The starting design is a nanobody directed at a CENP-V/GFA domain-containing protein from the fungal family Chaetomiaceae.

Target sequence: MGCADDSKARSLEPRGQDVGIPPCPPLSAAINISWVRSNGDTYGTPYAAPPFSGDEPAPAGFEDGKTYHGSCHCGAVTTAVRVKGSLEDGTYDGRLMECNCSYCRTGGFVWIYPQSNQLAIQGRDNLSYYKFGNTIWRKLFCKTCGVYIGSEVNPDLTAEEIAALPEMYQQFRTNHINTQPLNLRLINGLDVKSLKPLRGDGWSKQDPPYVYP

Starting nanobody sequence: QVQLVESGGGSVQAGGSLRLSCAASGNIQDRNALGWFRQAPGKEREGVAALNRFLEINYYADSVKGRFTVSLDNAKNTVYLQMNSLKPEDTALYYCAAARETKSDDDLDVSQYDYWGQGTQVTVSA

The predicted pose of the binder on its target:
Amino acid sequence: MGCADDSKARSLEPRGQDVGIPPCPPLSAAINISWVRSNGDTYGTPYAAPPFSGDEPAPAGFEDGKTYHGSCHCGAVTTAVRVKGSLEDGTYDGRLMECNCSYCRTGGFVWIYPQSNQLAIQGRDNLSYYKFGNTIWRKLFCKTCGVYIGSEVNPDLTAEEIAALPEMYQQFRTNHINTQPLNLRLINGLDVKSLKPLRGDGWSKQDPPYVYP
Amino acid sequence: QVQLVESGGGSVQAGGSLRLSCAASGNIQDRNALGWFRQAPGKEREGVAALNRFLEINYYADSVKGRFTVSLDNAKNTVYLQMNSLKPEDTALYYCAAARETKSDDDLDVSQYDYWGQGTQVTVSA
Repeated sequence: MGCADDSKARSLEPRGQDVGIPPCPPLSAAINISWVRSNGDTYGTPYAAPPFSGDEPAPAGFEDGKTYHGSCHCGAVTTAVRVKGSLEDGTYDGRLMECNCSYCRTGGFVWIYPQSNQLAIQGRDNLSYYKFGNTIWRKLFCKTCGVYIGSEVNPDLTAEEIAALPEMYQQFRTNHINTQPLNLRLINGLDVKSLKPLRGDGWSKQDPPYVYP
Repeated sequence: QVQLVESGGGSVQAGGSLRLSCAASGNIQDRNALGWFRQAPGKEREGVAALNRFLEINYYADSVKGRFTVSLDNAKNTVYLQMNSLKPEDTALYYCAAARETKSDDDLDVSQYDYWGQGTQVTVSA
């Protein structure tokens, strides 16, 4: 079978983003070679990421930095982040992280860790939140399109609940009270595969350990 | 392979300061723990200060708390040990070390580290 047969011709797609293998064309639908060779100018407006329209963050000490815009897919949530250095050329001085914990492994996230004065989020009323484990973090996602935006320290923990955490996690929470982890994959136009994130072992640090349902 | 190269050692009088550097290179993406250890003549190697890049928590031996600070430059993959208020008992060969991960309360445990630098000498005269 050089081409997929007719049943395989509907192979379609993965529902993921790329790449359906195209079905074999029927004999009467000749492939338009000039259409394929147009260099894409007549068939596709490139995806235009939804714009960020709010005030960009301008924290003191970041005058030589760079601002990046990002969005969920539907545009209801948009972001702007100001960092020192540049993500593309490796001069960014912050932490890049891929985490293998029970949550992160399902999404393939690459995180950066701006402070809250470095990040602006538009459309927060379109966020939904997810908490698990010790609930120190709450995960932010767009309630319309499901794209994960970032994380922030859970504001709903009581003083008693915080005091009941192991001391290491109390220190962790304190160190991150103003940190807003951001899903780097939502930054417009960034080539994430060229980056070298730290491979964090969040799986072994989960307390309590994750149990598959 | 991971390579660790220490620098910044030297001689200083008591009360002085030194800053040690450790340049890390190679396949360091999975090295979550970076630490400073020291060995004085006739003594076992002991943990001085460490940081965990995943947790962003710093650990210090009781004997150096308040005097030493460990830090990391992520862009240069360089870990530093700022040593202030130095004492003659701080005289030792100082090593940089890296581990994939450590147990949460054991970041100063020598046995958890699998890559080591060659060491840099610190001498503190009375």

Residues are numbered sequentially along each chain, not by an antibody scheme. All structures and effects on binding described here come from computer modelling rather than measurement.

All three of the nanobody's CDR loops meet the target. In CDR1, Q29, D30 and N32 gather around target R199, with Q29 and N32 hydrogen bonding to the target backbone and D30 forming a salt bridge. In CDR2, R53 rests on target L198, and F54 lies against target M97, C99, G200, D201, G202 and K205. Its neighbours L55, E56 and I57 face a helical stretch of the target that includes M168, F172, N175 and H176. In CDR3, E101 and T102 engage target K205, while S104 touches target M168.

## Variant 1: R31→G/R53→H/F54→L

Combining R31→G in CDR1 with R53→H and F54→L in CDR2 is predicted to be strongly deleterious. The variant has no reliable modelled position on the target, so its contacts cannot be read. In the starting design, R31 makes no lasting contact, whereas R53 and F54 both hydrogen bond through their backbones to target R95 and contribute side-chain packing. Losing the broadly packed F54 ring is a plausible cause, but this variant cannot separate the three changes.

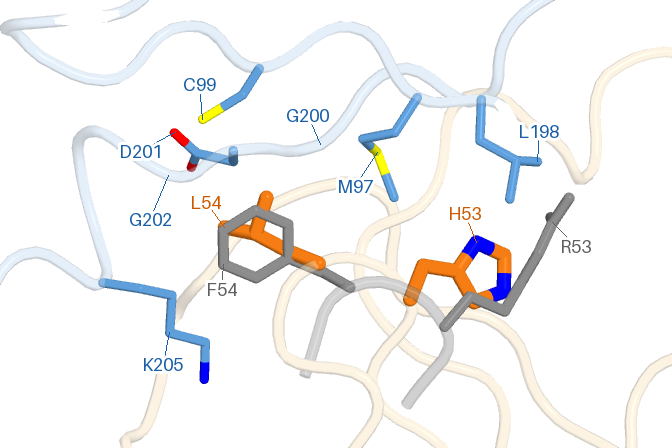
F54→L and R53→H near target M97, C99, L198, G200 and K205, with old side chains in gray, new ones in orange and target residues in blue. Each close-up shows one of several predicted models, with close polar atoms joined by dashes; the text goes by what most predictions agree on, which may be fewer bonds.

## Variant 2: F54→H/I57→Q/Y59→E

The CDR2 changes F54→H/I57→Q/Y59→E are predicted to destabilize the complex severely, and again no dependable pose emerges. Before the changes, I57 packs against target M168 and Y59 only grazes it. All three replacements are more polar than the originals, which may suit the methionine and cysteine surfaces here poorly. The starting design is retained.

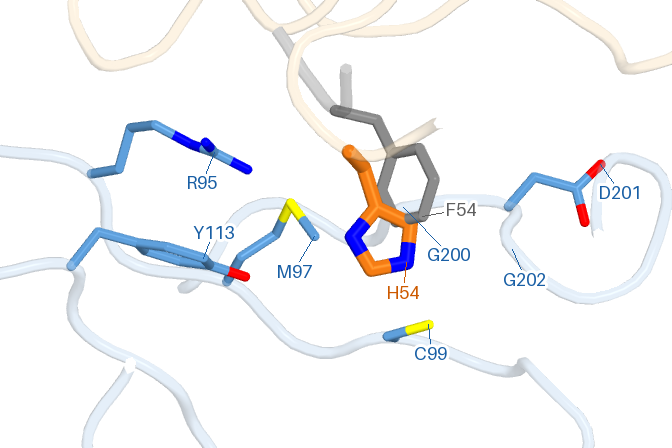
F54→H beside target R95, M97, C99, Y113 and G200 to G202.

## Variant 3: D105→N

In CDR3, D105→N is predicted to be neutral and is not carried forward. The aspartate has no consistent target contact, and the asparagine only brushes target M168. A negative charge appears unimportant at this peripheral position.

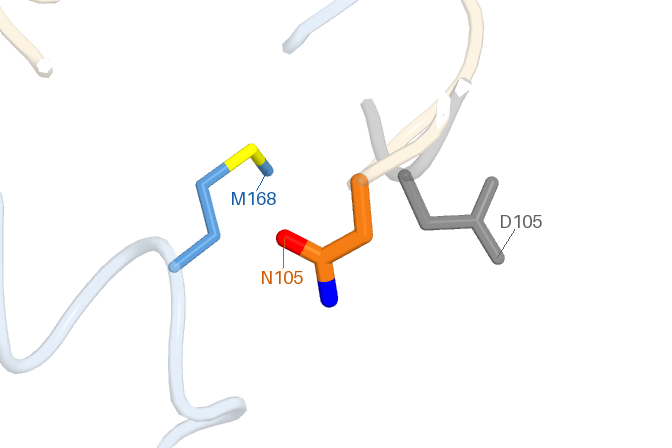
D105→N near target M168.

## Variant 4: N32→H

The single CDR1 change N32→H is predicted to be highly deleterious and is discarded. N32 hydrogen bonds to the backbone of target R199, whereas the histidine variant cannot be placed with confidence. Histidine can also form hydrogen bonds, but its larger ring probably cannot match the reach and geometry of a small amide so close to the target's main chain.

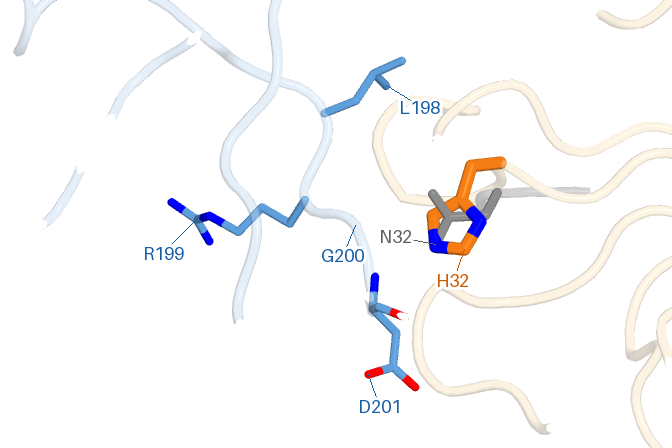
N32→H alongside target L198, R199, G200 and D201.

## Variant 5: T102→F

T102→F, in CDR3, is predicted to leave the stability of the complex essentially unchanged. The hydrogen bond from this position to target K205 uses the nanobody's backbone and survives, while the new ring finds nothing to pack against. Nearby, nanobody E56 gains some packing on target H176, without evident benefit. Threonine stays.

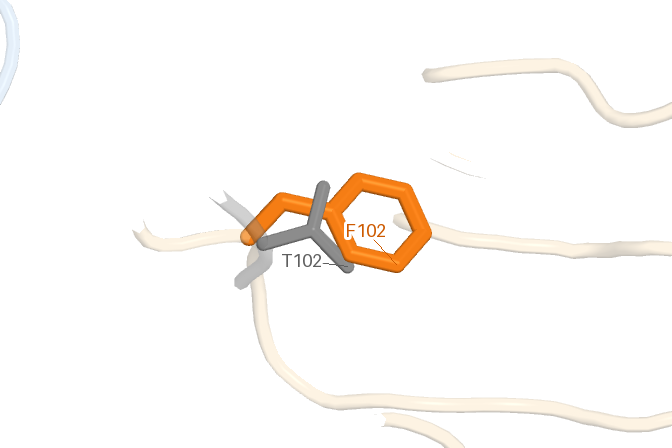
T102→F, with no target residue close enough to be drawn.

## Variant 6: F54→L

On its own, F54→L is predicted to destabilize the complex greatly, leaving no credible pose. This CDR2 change is therefore enough to produce a loss like that of variant 1, although it does not show the other two changes to be harmless. Leucine remains hydrophobic, so shape probably matters. A flat ring can lie across target M97, C99 and the exposed backbone at G200 and G202 in a way that a shorter, branched chain may not.

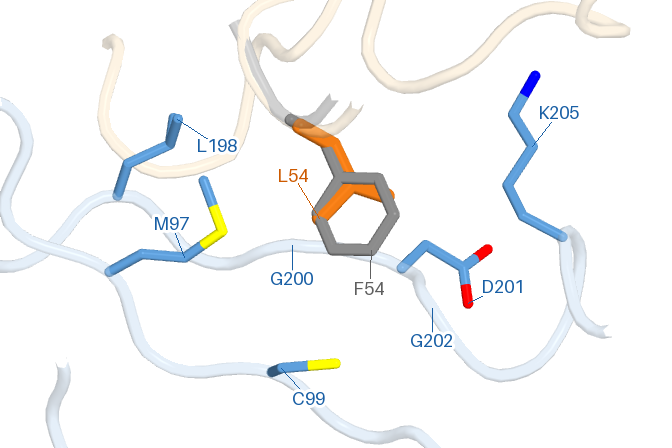
F54→L facing target M97, C99, L198, G200 to G202 and K205.

## Variant 7: E56→S

The CDR2 change E56→S is predicted to be beneficial, and this variant becomes the best design so far. Glutamate packs and forms a salt bridge with target R95, and hydrogen bonds to target H176. Serine gives these up, keeping only the backbone hydrogen bond to target N175, and nanobody R53 also loses its bond to R95.

In exchange, nanobody N32 gains packing on target G200 and a hydrogen bond to the backbone of target D201. One interpretation is that the smaller residue lets the nanobody settle closer to that segment. A modelled salt bridge is not necessarily worth preserving.

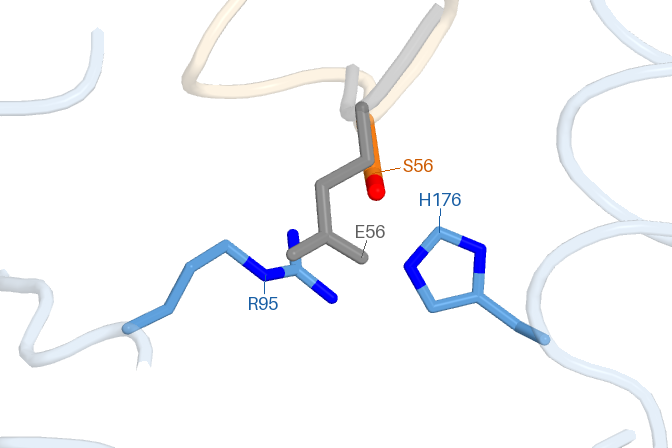
E56→S near target R95 and H176.

## Variant 8: N32→Y/L55→V/S56→L

A large destabilization is predicted for N32→Y/L55→V/S56→L, which spans CDR1 and CDR2 and yields no trustworthy pose. In the best design so far, N32 bonds to the backbone of target R199 and D201, L55 packs on target M168, F172 and K205, and S56 bonds to target N175. The changes add bulk at 32 and 56 and shorten the side chain at 55. Crowding at 32 would agree with variant 4, but any of the three could contribute. None is kept.

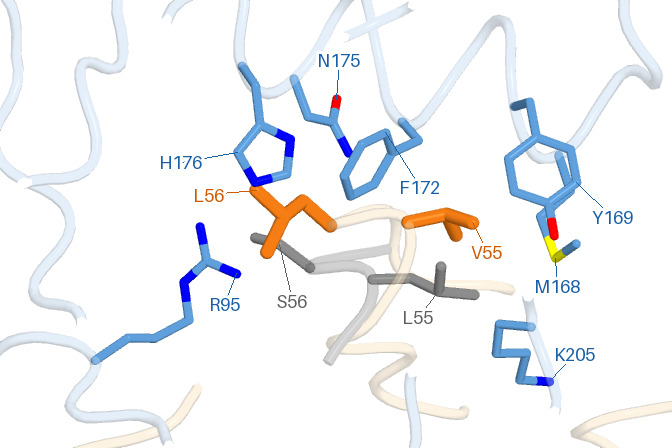
S56→L and L55→V laid onto the earlier design's pose, near target R95, M168, F172, N175, H176 and K205.

## Variant 9: Q29→R

For Q29→R in CDR1, the predicted effect is neutral, and the change is not adopted. Arginine preserves the hydrogen bonds to the backbone of target P197 and R199 and adds a salt bridge to target E98, but it also brings positive charge close to R199. Elsewhere, nanobody F54 picks up packing on target D201, N32 loses its recently gained contacts, and L55 no longer touches target M168. The gains and losses may simply cancel.

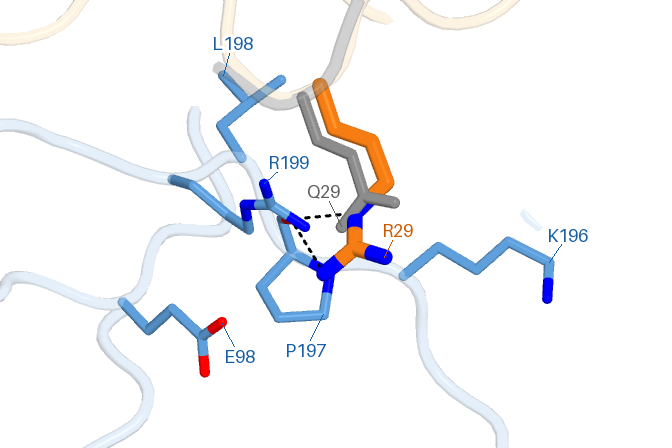
Q29→R among target E98 and K196 to R199.

## Variant 10: L55→M

L55→M in CDR2 is predicted to stabilize the complex and joins S56 in the best design so far. Methionine keeps leucine's packing on target M168, F172 and K205 and extends it to target Y169. Its longer, flexible side chain probably fits this largely hydrophobic helical face more fully.

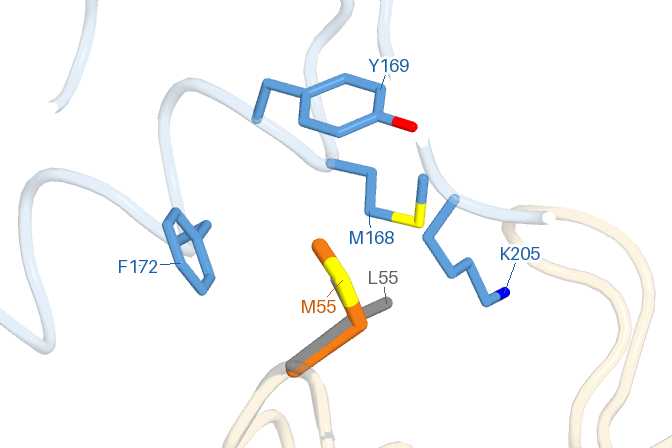
L55→M against target M168, Y169, F172 and K205.

## Variant 11: Q29→R/F54→Y/E101→Q

With one change in each CDR, Q29→R/F54→Y/E101→Q is predicted to be beneficial, and all three are carried forward. R29 again pairs with target E98 and this time also packs on target R199. Y54 retains the ring's contacts and adds packing on target D201. Q101 packs on target D201 and K205 as glutamate did, and also hydrogen bonds to the D201 backbone. Removing a negative charge beside that aspartate may help.

Elsewhere, nanobody N32 packs on D201, and T102 and S104 gain hydrogen bonds to K205, although S104 leaves target M168. Since Q29→R alone was neutral, the other two changes are the likelier contributors, but neither is isolated.

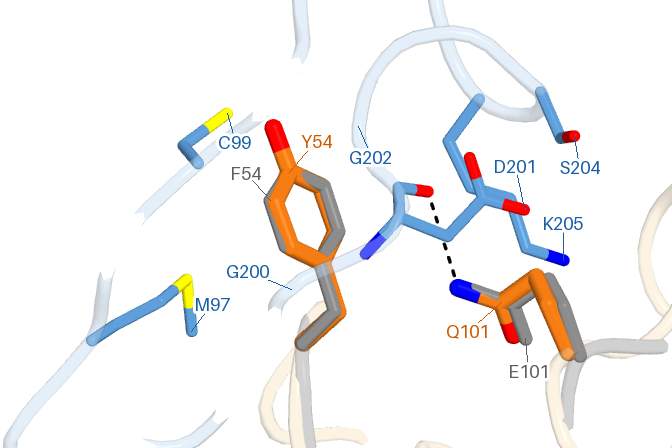
F54→Y and E101→Q near target M97, C99, G200 to G202, S204 and K205.

## Variant 12: Y54→F/A99→V/T102→V

Y54→F in CDR2, together with A99→V and T102→V in CDR3, is predicted to be strongly deleterious, with no well-defined pose. The variant removes the hydroxyl of Y54 and that of T102, which hydrogen bonds to target K205, and enlarges A99, which has no persistent target contact. Phenylalanine served at 54 in earlier designs, so the former contacts do not readily explain so large a loss. The variant is set aside.

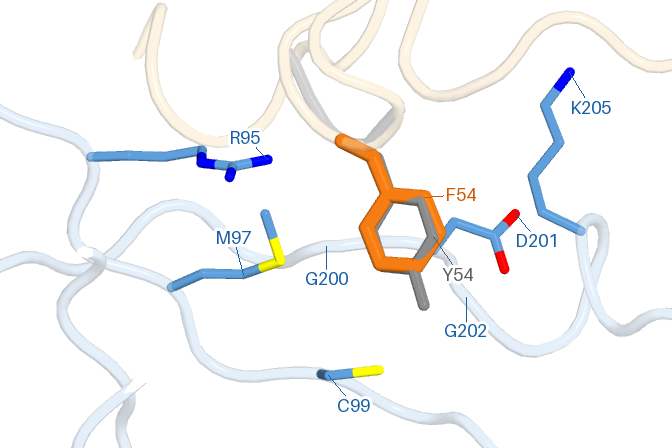
Y54→F laid onto the earlier design's pose, near target R95, M97, C99, G200 to G202 and K205.

## Variant 13: I28→M

The CDR1 change I28→M is predicted to be neutral and is not retained. Both side chains make only glancing contact with target L198, so methionine's extra reach seems to offer little at this edge of the interface.

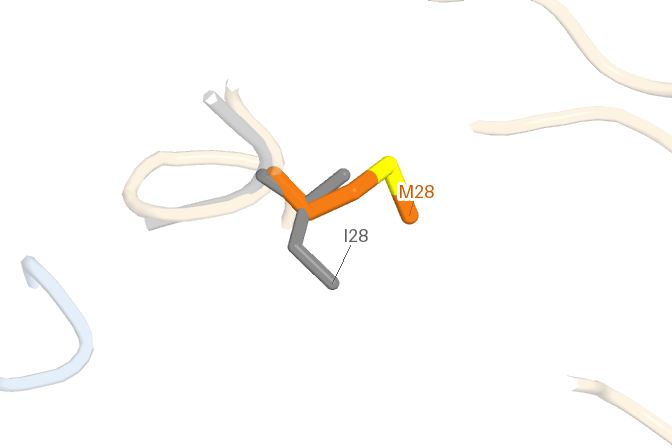
I28→M, with no target residue near enough to be shown.

## Variant 14: A99→V/T102→V/D105→N

No appreciable effect on stability is predicted for the CDR3 combination A99→V/T102→V/D105→N, so the best design so far stands. V99 stays clear of the target, V102 keeps only the backbone bond to target K205, and N105 packs on target M168 as aspartate does in this design. Nanobody K103 gains packing on target S204, while S104 loses its bond to K205.

Both valines are tolerated here, which points toward Y54→F as the cause of the loss in variant 12. That remains an inference, because the reversal is not tested alone and D105→N also distinguishes the two variants.

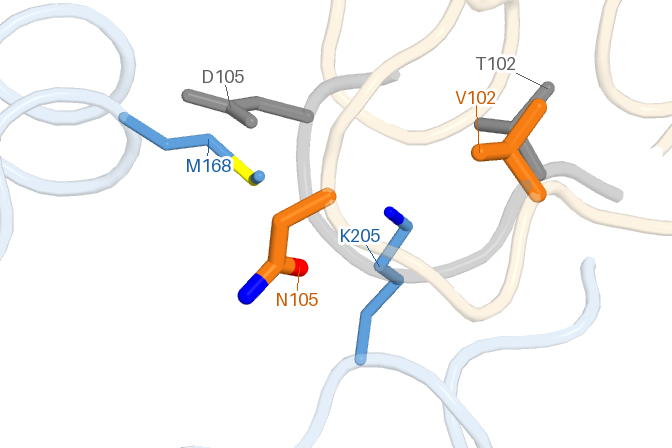
T102→V and D105→N near target K205 and M168.

## Variant 15: T102→V

By itself, T102→V is predicted to be neutral, and threonine is kept. Valine is similar in shape but lacks the hydroxyl, so the side-chain hydrogen bond to target K205 disappears while the backbone bond persists. Together with variant 5, this suggests that this CDR3 position contributes mainly through its main chain.

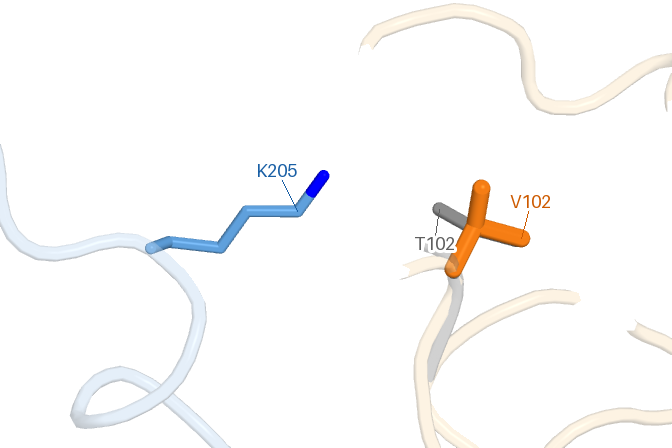
T102→V beside target K205.

## The final design and the target's preferences

The best design overall is variant 11, which carries Q29→R/F54→Y/L55→M/E56→S/E101→Q relative to the start. It is predicted to form a far more stable complex than the starting design, although confidence in its modelled interface is only moderate.

Final nanobody sequence: QVQLVESGGGSVQAGGSLRLSCAASGNIRDRNALGWFRQAPGKEREGVAALNRYMSINYYADSVKGRFTVSLDNAKNTVYLQMNSLKPEDTALYYCAAARQTKSDDDLDVSQYDYWGQGTQVTVSA

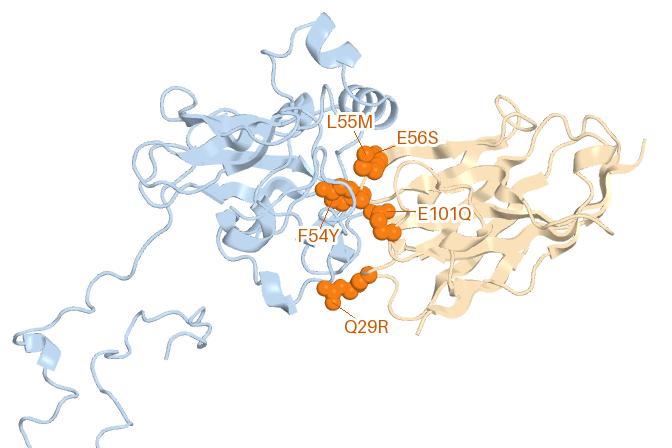
The whole final complex, with the target in pale blue, the nanobody in pale orange and the side chains that differ from the start as orange spheres.

The predictions favor an interface centred on the target's backbone from R199 to G202. Nanobody position 54 is best served by a six-membered aromatic ring lying across this segment and target M97 and C99, with tyrosine in the best combination. Position 32 favors a small amide that can hydrogen bond to the same backbone. Along the target helix, a long, flexible hydrophobic residue is preferred at 55, and serine is preferred to glutamate at 56.

Arginine at 29, facing target E98, and a neutral amide at 101, beside target D201 and K205, belong to the best design, though neither is shown to help alone. Positions 28, 102 and 105 accept the replacements tried without predicted gain. The clearest things to avoid are leucine at 54 and histidine at 32. Tyrosine at 32 and histidine at 54 are also suspect, as is giving up the Y54 hydroxyl in the final design, but the evidence against these comes only from combined changes.